Stepwise changes to a nanobody against a carboxymuconolactone decarboxylase-like protein

The target is a bacterial protein with a carboxymuconolactone decarboxylase-like domain, and the binder is a nanobody of 119 residues. Both the structures and the changes in binding described here were computed with a prediction model; nothing was measured in the lab. Residue numbers simply count along each chain, not by an antibody numbering scheme.

Target sequence: MTVWKQEPIAEYKEFIRAFPELSERFSELIGKIMSQPKLDKKHKELIILALLAAQQFESGFKFHVKEAQNWGASREEILEAVSLLLPYGNVSSFLKSIWWLKDLGVI
Starting nanobody: QVQLQESGGGLVQSGGSLRLSCAASRNIDSIYSMGWYRQAPGNQRELVASIDGDGNTEYVDSVKGRFTISRDIAENTVYLQMNSLNPEDTAVYYCKGLEISFLWLASYWGKGTQVTVSS

A model of the two together, with the target as the first chain:
């Protein structure tokens, strides 16, 4: 179901206000990337949450864990995605992601 | 995966009316706002009207009282009712959609529909 009440983060709103043309080009790029058809939304969201975990971006990670669940990702799929941080990210990011999943009630 | 399809443009006499429609694909997961922009030859694209998720509307001054934006949330469609048209309203009208993507916005544009107002 389409949800008309979500808001972008405050920092992005400030980006729009300060750089209206650059933010428009960036928003169009996001639209094009997310519209690519081969990778479905669940798998896109699992990749996104792992990338945000590697960057230790807590609010982004938590948002995209919720999005992955909305698109049908199981608890086990989310844990598997996060576990890839161990060989291909770092232990600190992995441990923080485990804590954040506990905060969300996923584990 | 988001596609915007405009319809309803055409040729109309001054004083006439047109209703534009913009349907978004069913792949928009979270609409933040939708709106209409127009571009006449030699000019920059300008906002005409927009409607956000709370139903708040914005209009450029030159169309206030003559144009009305409305929406059908279930169909992901917005409409622009254009009354009392005059030749200065002649332009290509573009639908723009903003979707929450990530914690940012993704924007999408339609291909545009020509509105021509003859005197």

The nanobody sat across the target's N-terminal stretch (T2 to I9) and the helices beside it. In CDR1, I31 lay against target T2 and W4 and paired backbone to backbone with V3, while D29 formed a salt bridge with K41. In CDR2, D54 did the same with K5. CDR3 supplied most of the rest: K96 paired with E24, L103 met I9 and F57, W104 reached Y12 and I30, and S107 bonded to S27 and E28. Each step below was compared with the parent, the best design up to that point.

The first step was the substitution D29S. The parent's D29 held its salt bridge with target K41 and also touched W71. The change was predicted to make binding much tighter, so S29 was carried forward. The serine gave up the salt bridge but hydrogen-bonded to E67, paired through its backbone with V3 and stayed against W71. A likely reason is that a small, uncharged side chain suits a spot close to the acidic E67 better than an aspartate does.

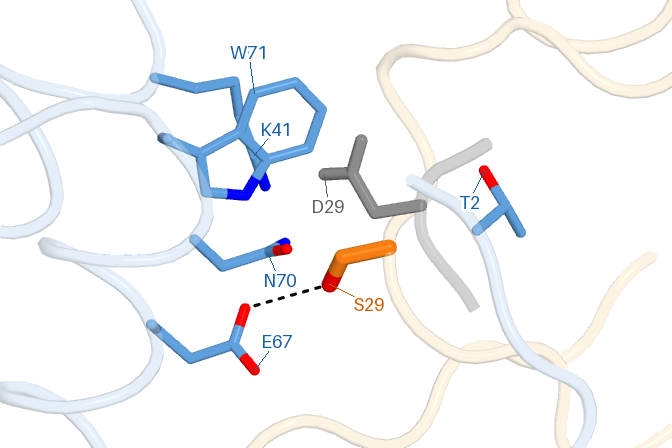
Close-up of D29S, with the old side chain in gray, the new one in orange and target residues T2, K41, E67, N70 and W71 in blue. Dashes in these pictures mark polar contacts in a single prediction; the discussion ignores those that don't recur across predictions.

The next step joined G53S + I100W. G53, in CDR2, had only slight contact with target W4, K5 and Q6, and I100, in CDR3, rested on K5. Together they were computed to be unfavorable, and the parent stayed. Both new side chains did find partners: S53 bonded to the backbone of K5, and W100 to that of E7 while covering P8 and F63. However, the binder's F102 lost its contacts with F57 and G60, which may have offset those gains.

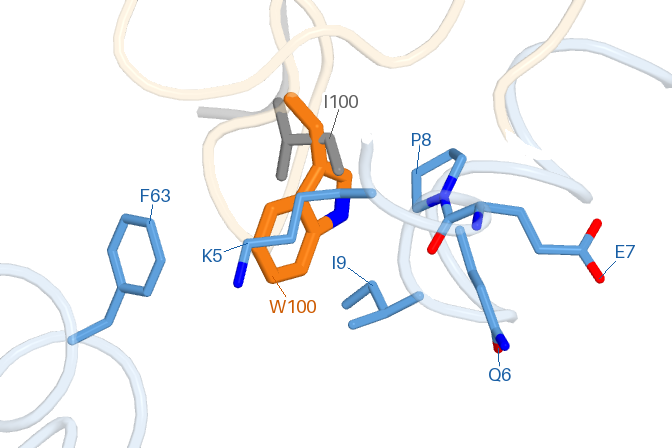
Close-up of I100W, with target residues K5, Q6, E7, P8, I9 and F63.

S29N + L105F followed. S29 had the contacts described above, and L105 filled a place against target I9 and Y12, with its backbone bonded to S27. Predicted binding was much weaker, and neither substitution was kept. The model could not place this variant reliably, so its contacts cannot be read. Both new side chains are larger than the old ones, and crowding is possible, but the pair cannot be separated.

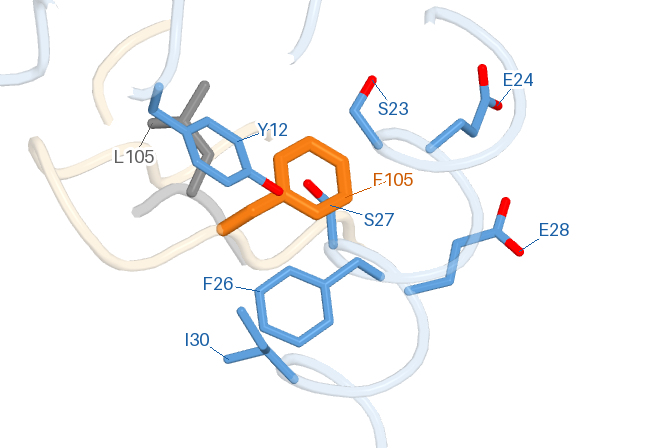
Close-up of L105F, laid onto the earlier design's pose, with target residues Y12, S23, E24, F26, S27, E28 and I30.

L103Q + S107A changed two more CDR3 positions. L103 was only lightly in touch with target I9, Y12 and F57, while S107 bonded to S27 through its backbone and to the backbone of E28 through its side chain. The pair was more likely to bind, by the model, and became the new parent. Q103 settled against I9 and F57. A107 kept the backbone pairing with S27 and rested on E28, so the lost serine hydroxyl was apparently affordable. Which substitution helped is unknown.

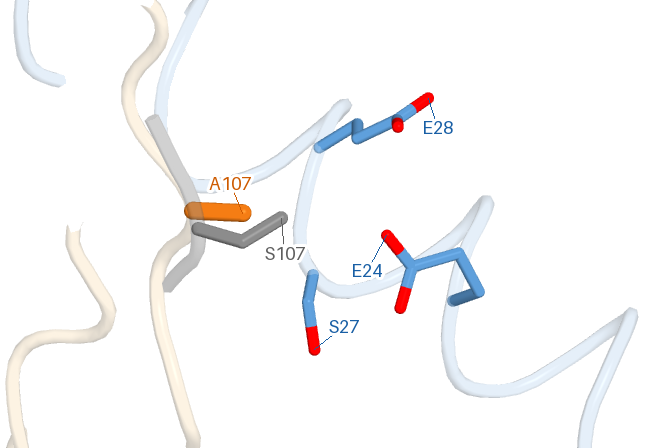
Close-up of S107A, with target residues E24, S27 and E28.

In S101Y + F102L, S101 had only slight contact with target F63 and H64, whereas F102 was buried among F57, S59, G60 and F63. The model expected much weaker binding, and the parent was retained. Y101 now lay on H64, and L102 paired through its backbone with I9 but no longer reached F57 or G60. Leucine is smaller than phenylalanine and has no ring, which may leave this pocket less well filled.

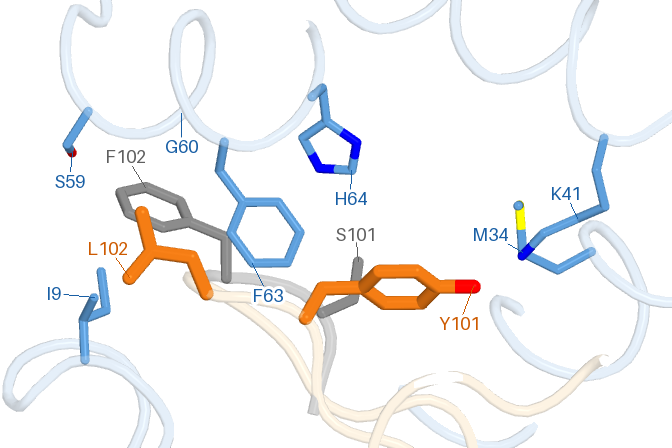
Close-up of S101Y and F102L, with target residues I9, M34, K41, S59, G60, F63 and H64.

G53S + E99R came next. G53 still had little contact, and E99, in CDR3, had no lasting partner on the target. The combination was computed to be strongly unfavorable and was dropped. S53 bonded to the backbone of K5 and Q6, and R99 formed a salt bridge with E67 but also came near the like-charged K41. Meanwhile the backbone bonds from I28 to T2 and from S29 to V3 disappeared. The new arginine's mixed surroundings may be part of the problem.

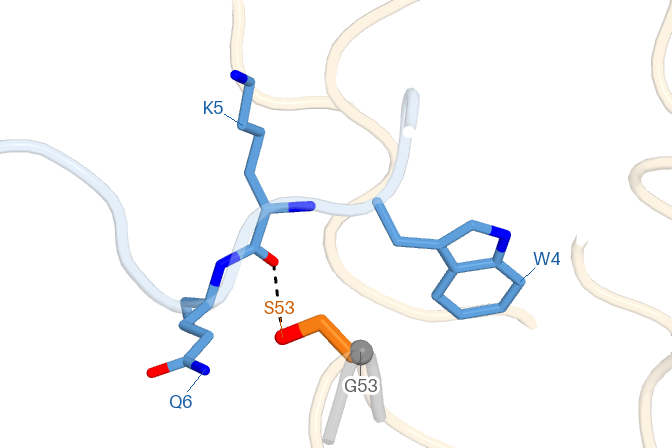
Close-up of G53S, with target residues W4, K5 and Q6.

I31V + Y32D altered CDR1. I31 lay on target T2 and W4 and paired by backbone with V3 and K5; Y32 covered Q6 and P8, with a backbone bond to Q6. This variant was much less likely to bind, by the model, and the parent stood. V31 kept only a faint contact with K5, and D32 had no steady partner. A short, charged aspartate probably cannot replace the broad ring of a tyrosine here.

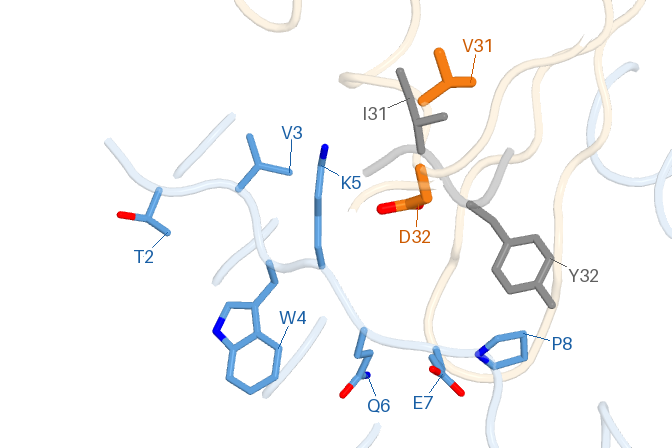
Close-up of I31V and Y32D, with target residues T2, V3, W4, K5, Q6, E7 and P8.

E99R was then tried alone, again replacing a residue without a lasting target contact. Predicted binding was much weaker, and E99 stayed. R99 did gain a salt bridge with target E67, but K96 switched its own from E24 to E28, and L105 lost its backbone bond to S27. Adding a positive charge may have disturbed the existing charge pairing, a cost that one new salt bridge did not cover.

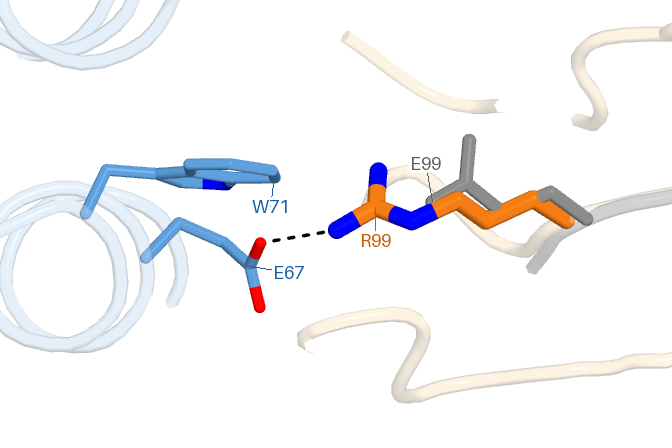
Close-up of E99R, with target residues E67 and W71.

N27L + I31E replaced N27, which touched target W71, and I31, with its contacts to T2 and W4 and backbone pairing to V3 and K5. The model judged the result much weaker, and it was not carried forward. The whole pose shifted: L27 lost W71, E31 only grazed V3, W4 and Q6, and S29 lost its bonds to V3 and E67. A charged glutamate is a poor substitute for a greasy isoleucine beside a tryptophan, though L27 may share the blame.

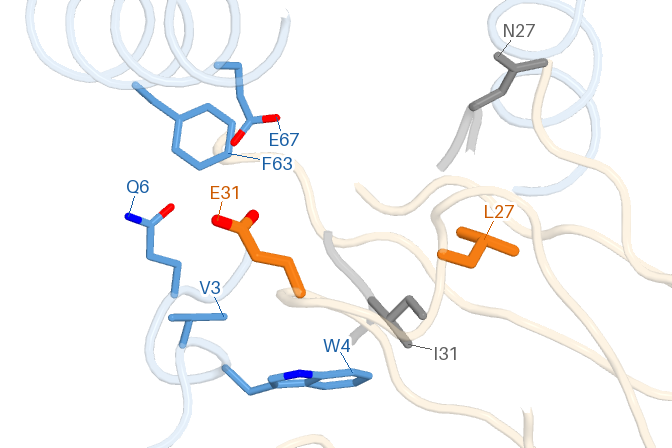
Close-up of N27L and I31E, with the old binder laid onto the new pose and target residues V3, W4, Q6, F63 and E67.

N27R + F102M changed N27, still on target W71, and F102, still among F57, S59, G60 and F63. It was predicted to bind far more weakly, leaving the parent in place. R27 held W71, touched M1 and bonded to the backbone of N70. M102 moved to L52, F57 and H64, giving up S59, G60 and F63. Losing the aromatic ring at 102 is a plausible cause, since R27 gained contacts, but the two were not tested apart.

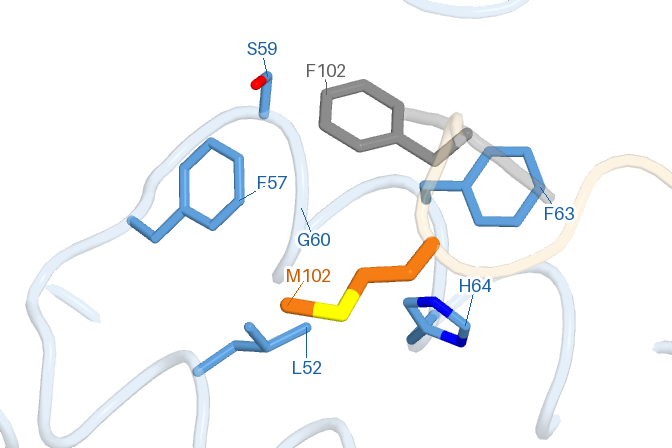
Close-up of F102M, with target residues L52, F57, S59, G60, F63 and H64.

I31S + G53Y paired the CDR1 isoleucine, with the same contacts as before, and the lightly placed CDR2 glycine. The computed effect was strongly unfavorable, and both original residues stayed. Neither S31 nor Y53 held a steady contact with the target, and the neighboring backbone bonds from I28 to T2 and S29 to V3 were lost. Serine is small and polar, so it offers little to the greasy surface that I31 had covered.

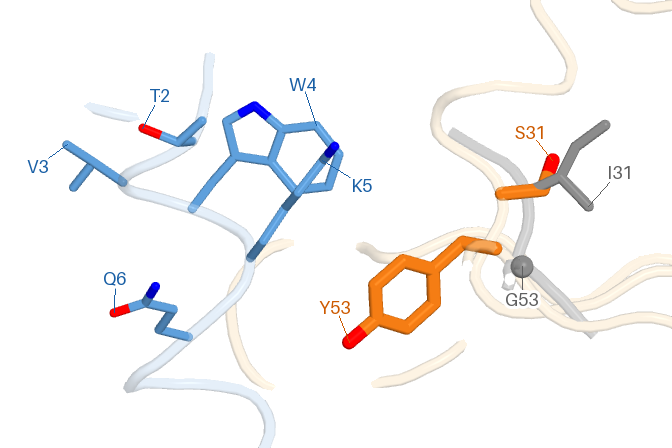
Close-up of I31S and G53Y, with target residues T2, V3, W4, K5 and Q6.

I31V + Q103E was milder chemically. I31 had its usual contacts, and Q103 lay against target I9 and F57. Binding was nonetheless predicted to be weaker, and the parent was unchanged. V31 kept its backbone pairing with V3 and K5 and its contact with W4 but lost T2, while E103 came near E11, another negative charge. Valine's smaller size and that repulsion could each have contributed.

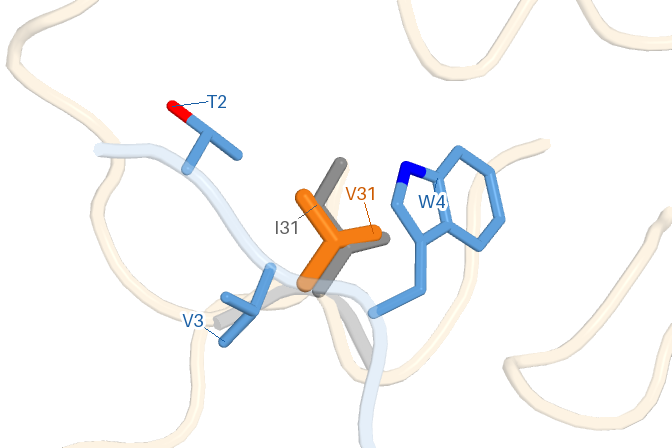
Close-up of I31V, with target residues T2, V3 and W4.

I100W + W104F returned to CDR3. I100 rested on target K5, Q6 and E7, and W104 sat among Y12, F26 and I30. The pair was computed to be favorable and became the parent. W100 spread over E7, P8 and F63 and bonded to the backbone of E7, while F104 kept all three of the tryptophan's neighbors. F102 also gained a backbone pairing with I9. The larger aromatic surface at 100 may have helped, though the swap at 104 came with it.

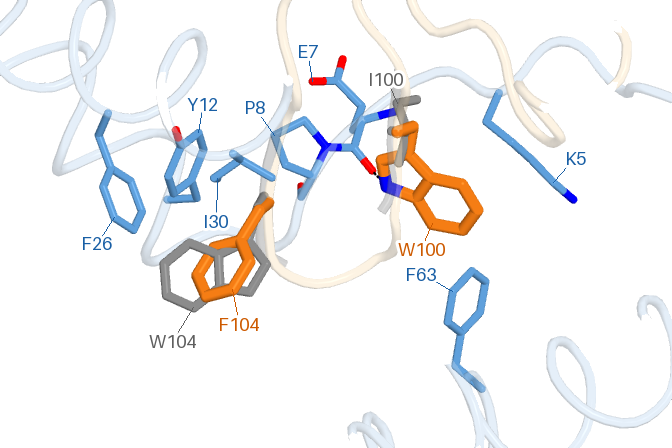
Close-up of I100W and W104F, with target residues K5, E7, P8, Y12, F26, I30 and F63.

S29D put an aspartate back where S29 had paired with target V3 and bonded to E67. By the model, this was much less likely to bind, and S29 remained. D29 paired by backbone with K5 instead, its old salt bridge with K41 did not return, and I28 and I31 both lost contact with T2. As in the first step, a negative charge near E67 seems unwelcome.

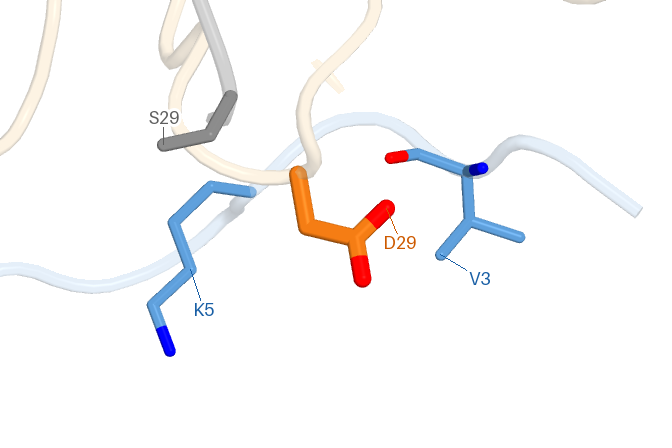
Close-up of S29D, with the old binder laid onto the new pose and target residues V3 and K5.

I31R tested position 31 by itself; its isoleucine was touching target T2 and W4 and pairing with V3. Predicted binding was weaker, so I31 was kept. R31 found a salt bridge with E67, but the contacts with T2 and W4 went, as did the backbone bonds from I28 to T2 and S29 to V3. Trading greasy contact for a charge pair evidently did not pay in the model.

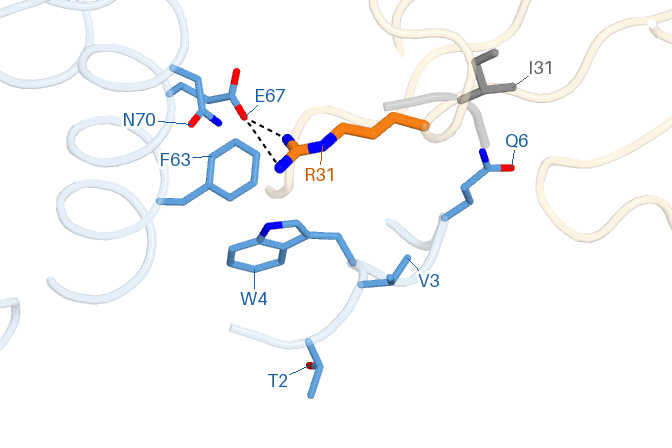
Close-up of I31R, with target residues T2, V3, W4, Q6, F63, E67 and N70.

Y108F removed only a hydroxyl from a CDR3 residue that rested on target G31. The model nevertheless predicted much weaker binding, and Y108 was retained. F108 still touched G31, while K96 lost its salt bridge with E24, and Q1 and F102 lost backbone pairings with S35 and I9. The direct contacts do not explain why the hydroxyl matters.

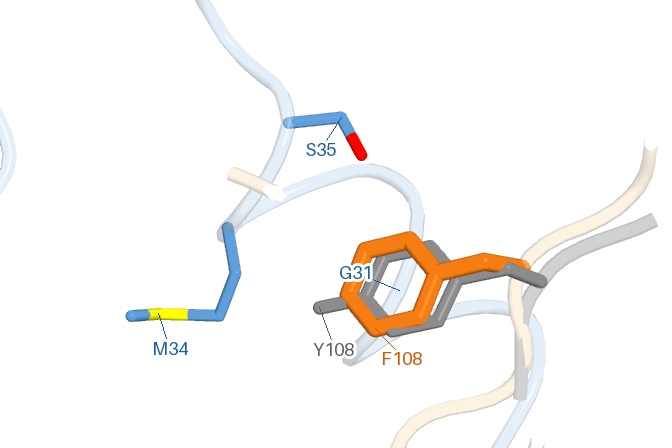
Close-up of Y108F, with target residues G31, M34 and S35.

W100E + F104Y altered W100, which covered target E7, P8 and F63, and F104, which sat among Y12, F26 and I30. It was computed to be unfavorable, and the parent was kept. E100 had only slight contact with K5 and E7, Y104 held the same neighbors as F104, and F102 lost I9. Glutamate lacks the tryptophan's aromatic surface and brings a negative charge close to E7, a likely reason for the drop.

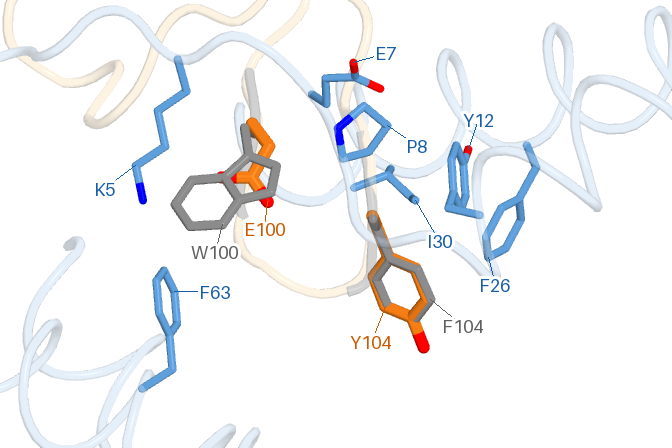
Close-up of W100E and F104Y, with target residues K5, E7, P8, Y12, F26, I30 and F63.

The best design overall therefore carried D29S, I100W, L103Q, W104F and S107A. It was predicted to bind much more tightly than the starting nanobody, with moderate confidence in the modelled interface.

Best nanobody: QVQLQESGGGLVQSGGSLRLSCAASRNISSIYSMGWYRQAPGNQRELVASIDGDGNTEYVDSVKGRFTISRDIAENTVYLQMNSLNPEDTAVYYCKGLEWSFQFLAAYWGKGTQVTVSS

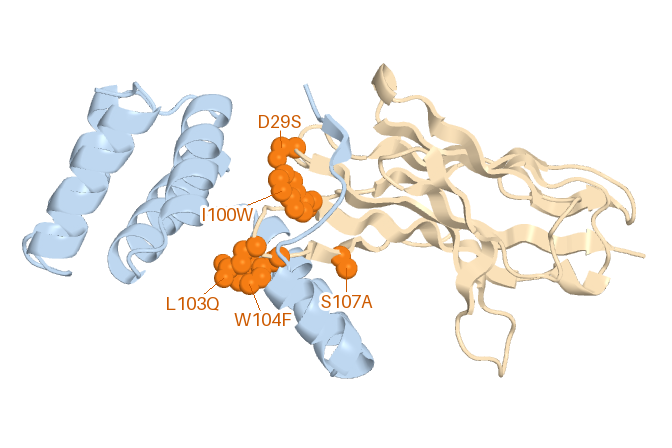
The whole final complex, with the target in pale blue, the binder in pale orange and the side chains that differ from the start as orange spheres.

What the predictions favor on this target is a greasy, aromatic surface backed by backbone pairing along its N-terminal strand. Position 31 should stay isoleucine, against T2 and W4: arginine alone was unfavorable, and valine, serine and glutamate all failed in pairs. Position 29 wants a small, uncharged serine near E67, since aspartate was worse both times it was compared directly. Position 102 appears to need phenylalanine for the pocket around F57, G60 and F63, and position 32 probably needs its tyrosine, though these were only tested in pairs. Tryptophan at 100 is favored alongside phenylalanine at 104, where an aromatic ring fits among Y12, F26 and I30; the same tryptophan lost when paired with G53S. Glutamine at 103 and alanine at 107 were favorable together, so their shares are unknown. Y108 should be left alone, even though its contacts do not say why. Things to avoid are arginine at 99, despite its salt bridge, and, more generally, trading buried greasy contacts for a new charge. Substitutions at 27 and 53 appeared only in losing pairs, so they remain unproven rather than excluded.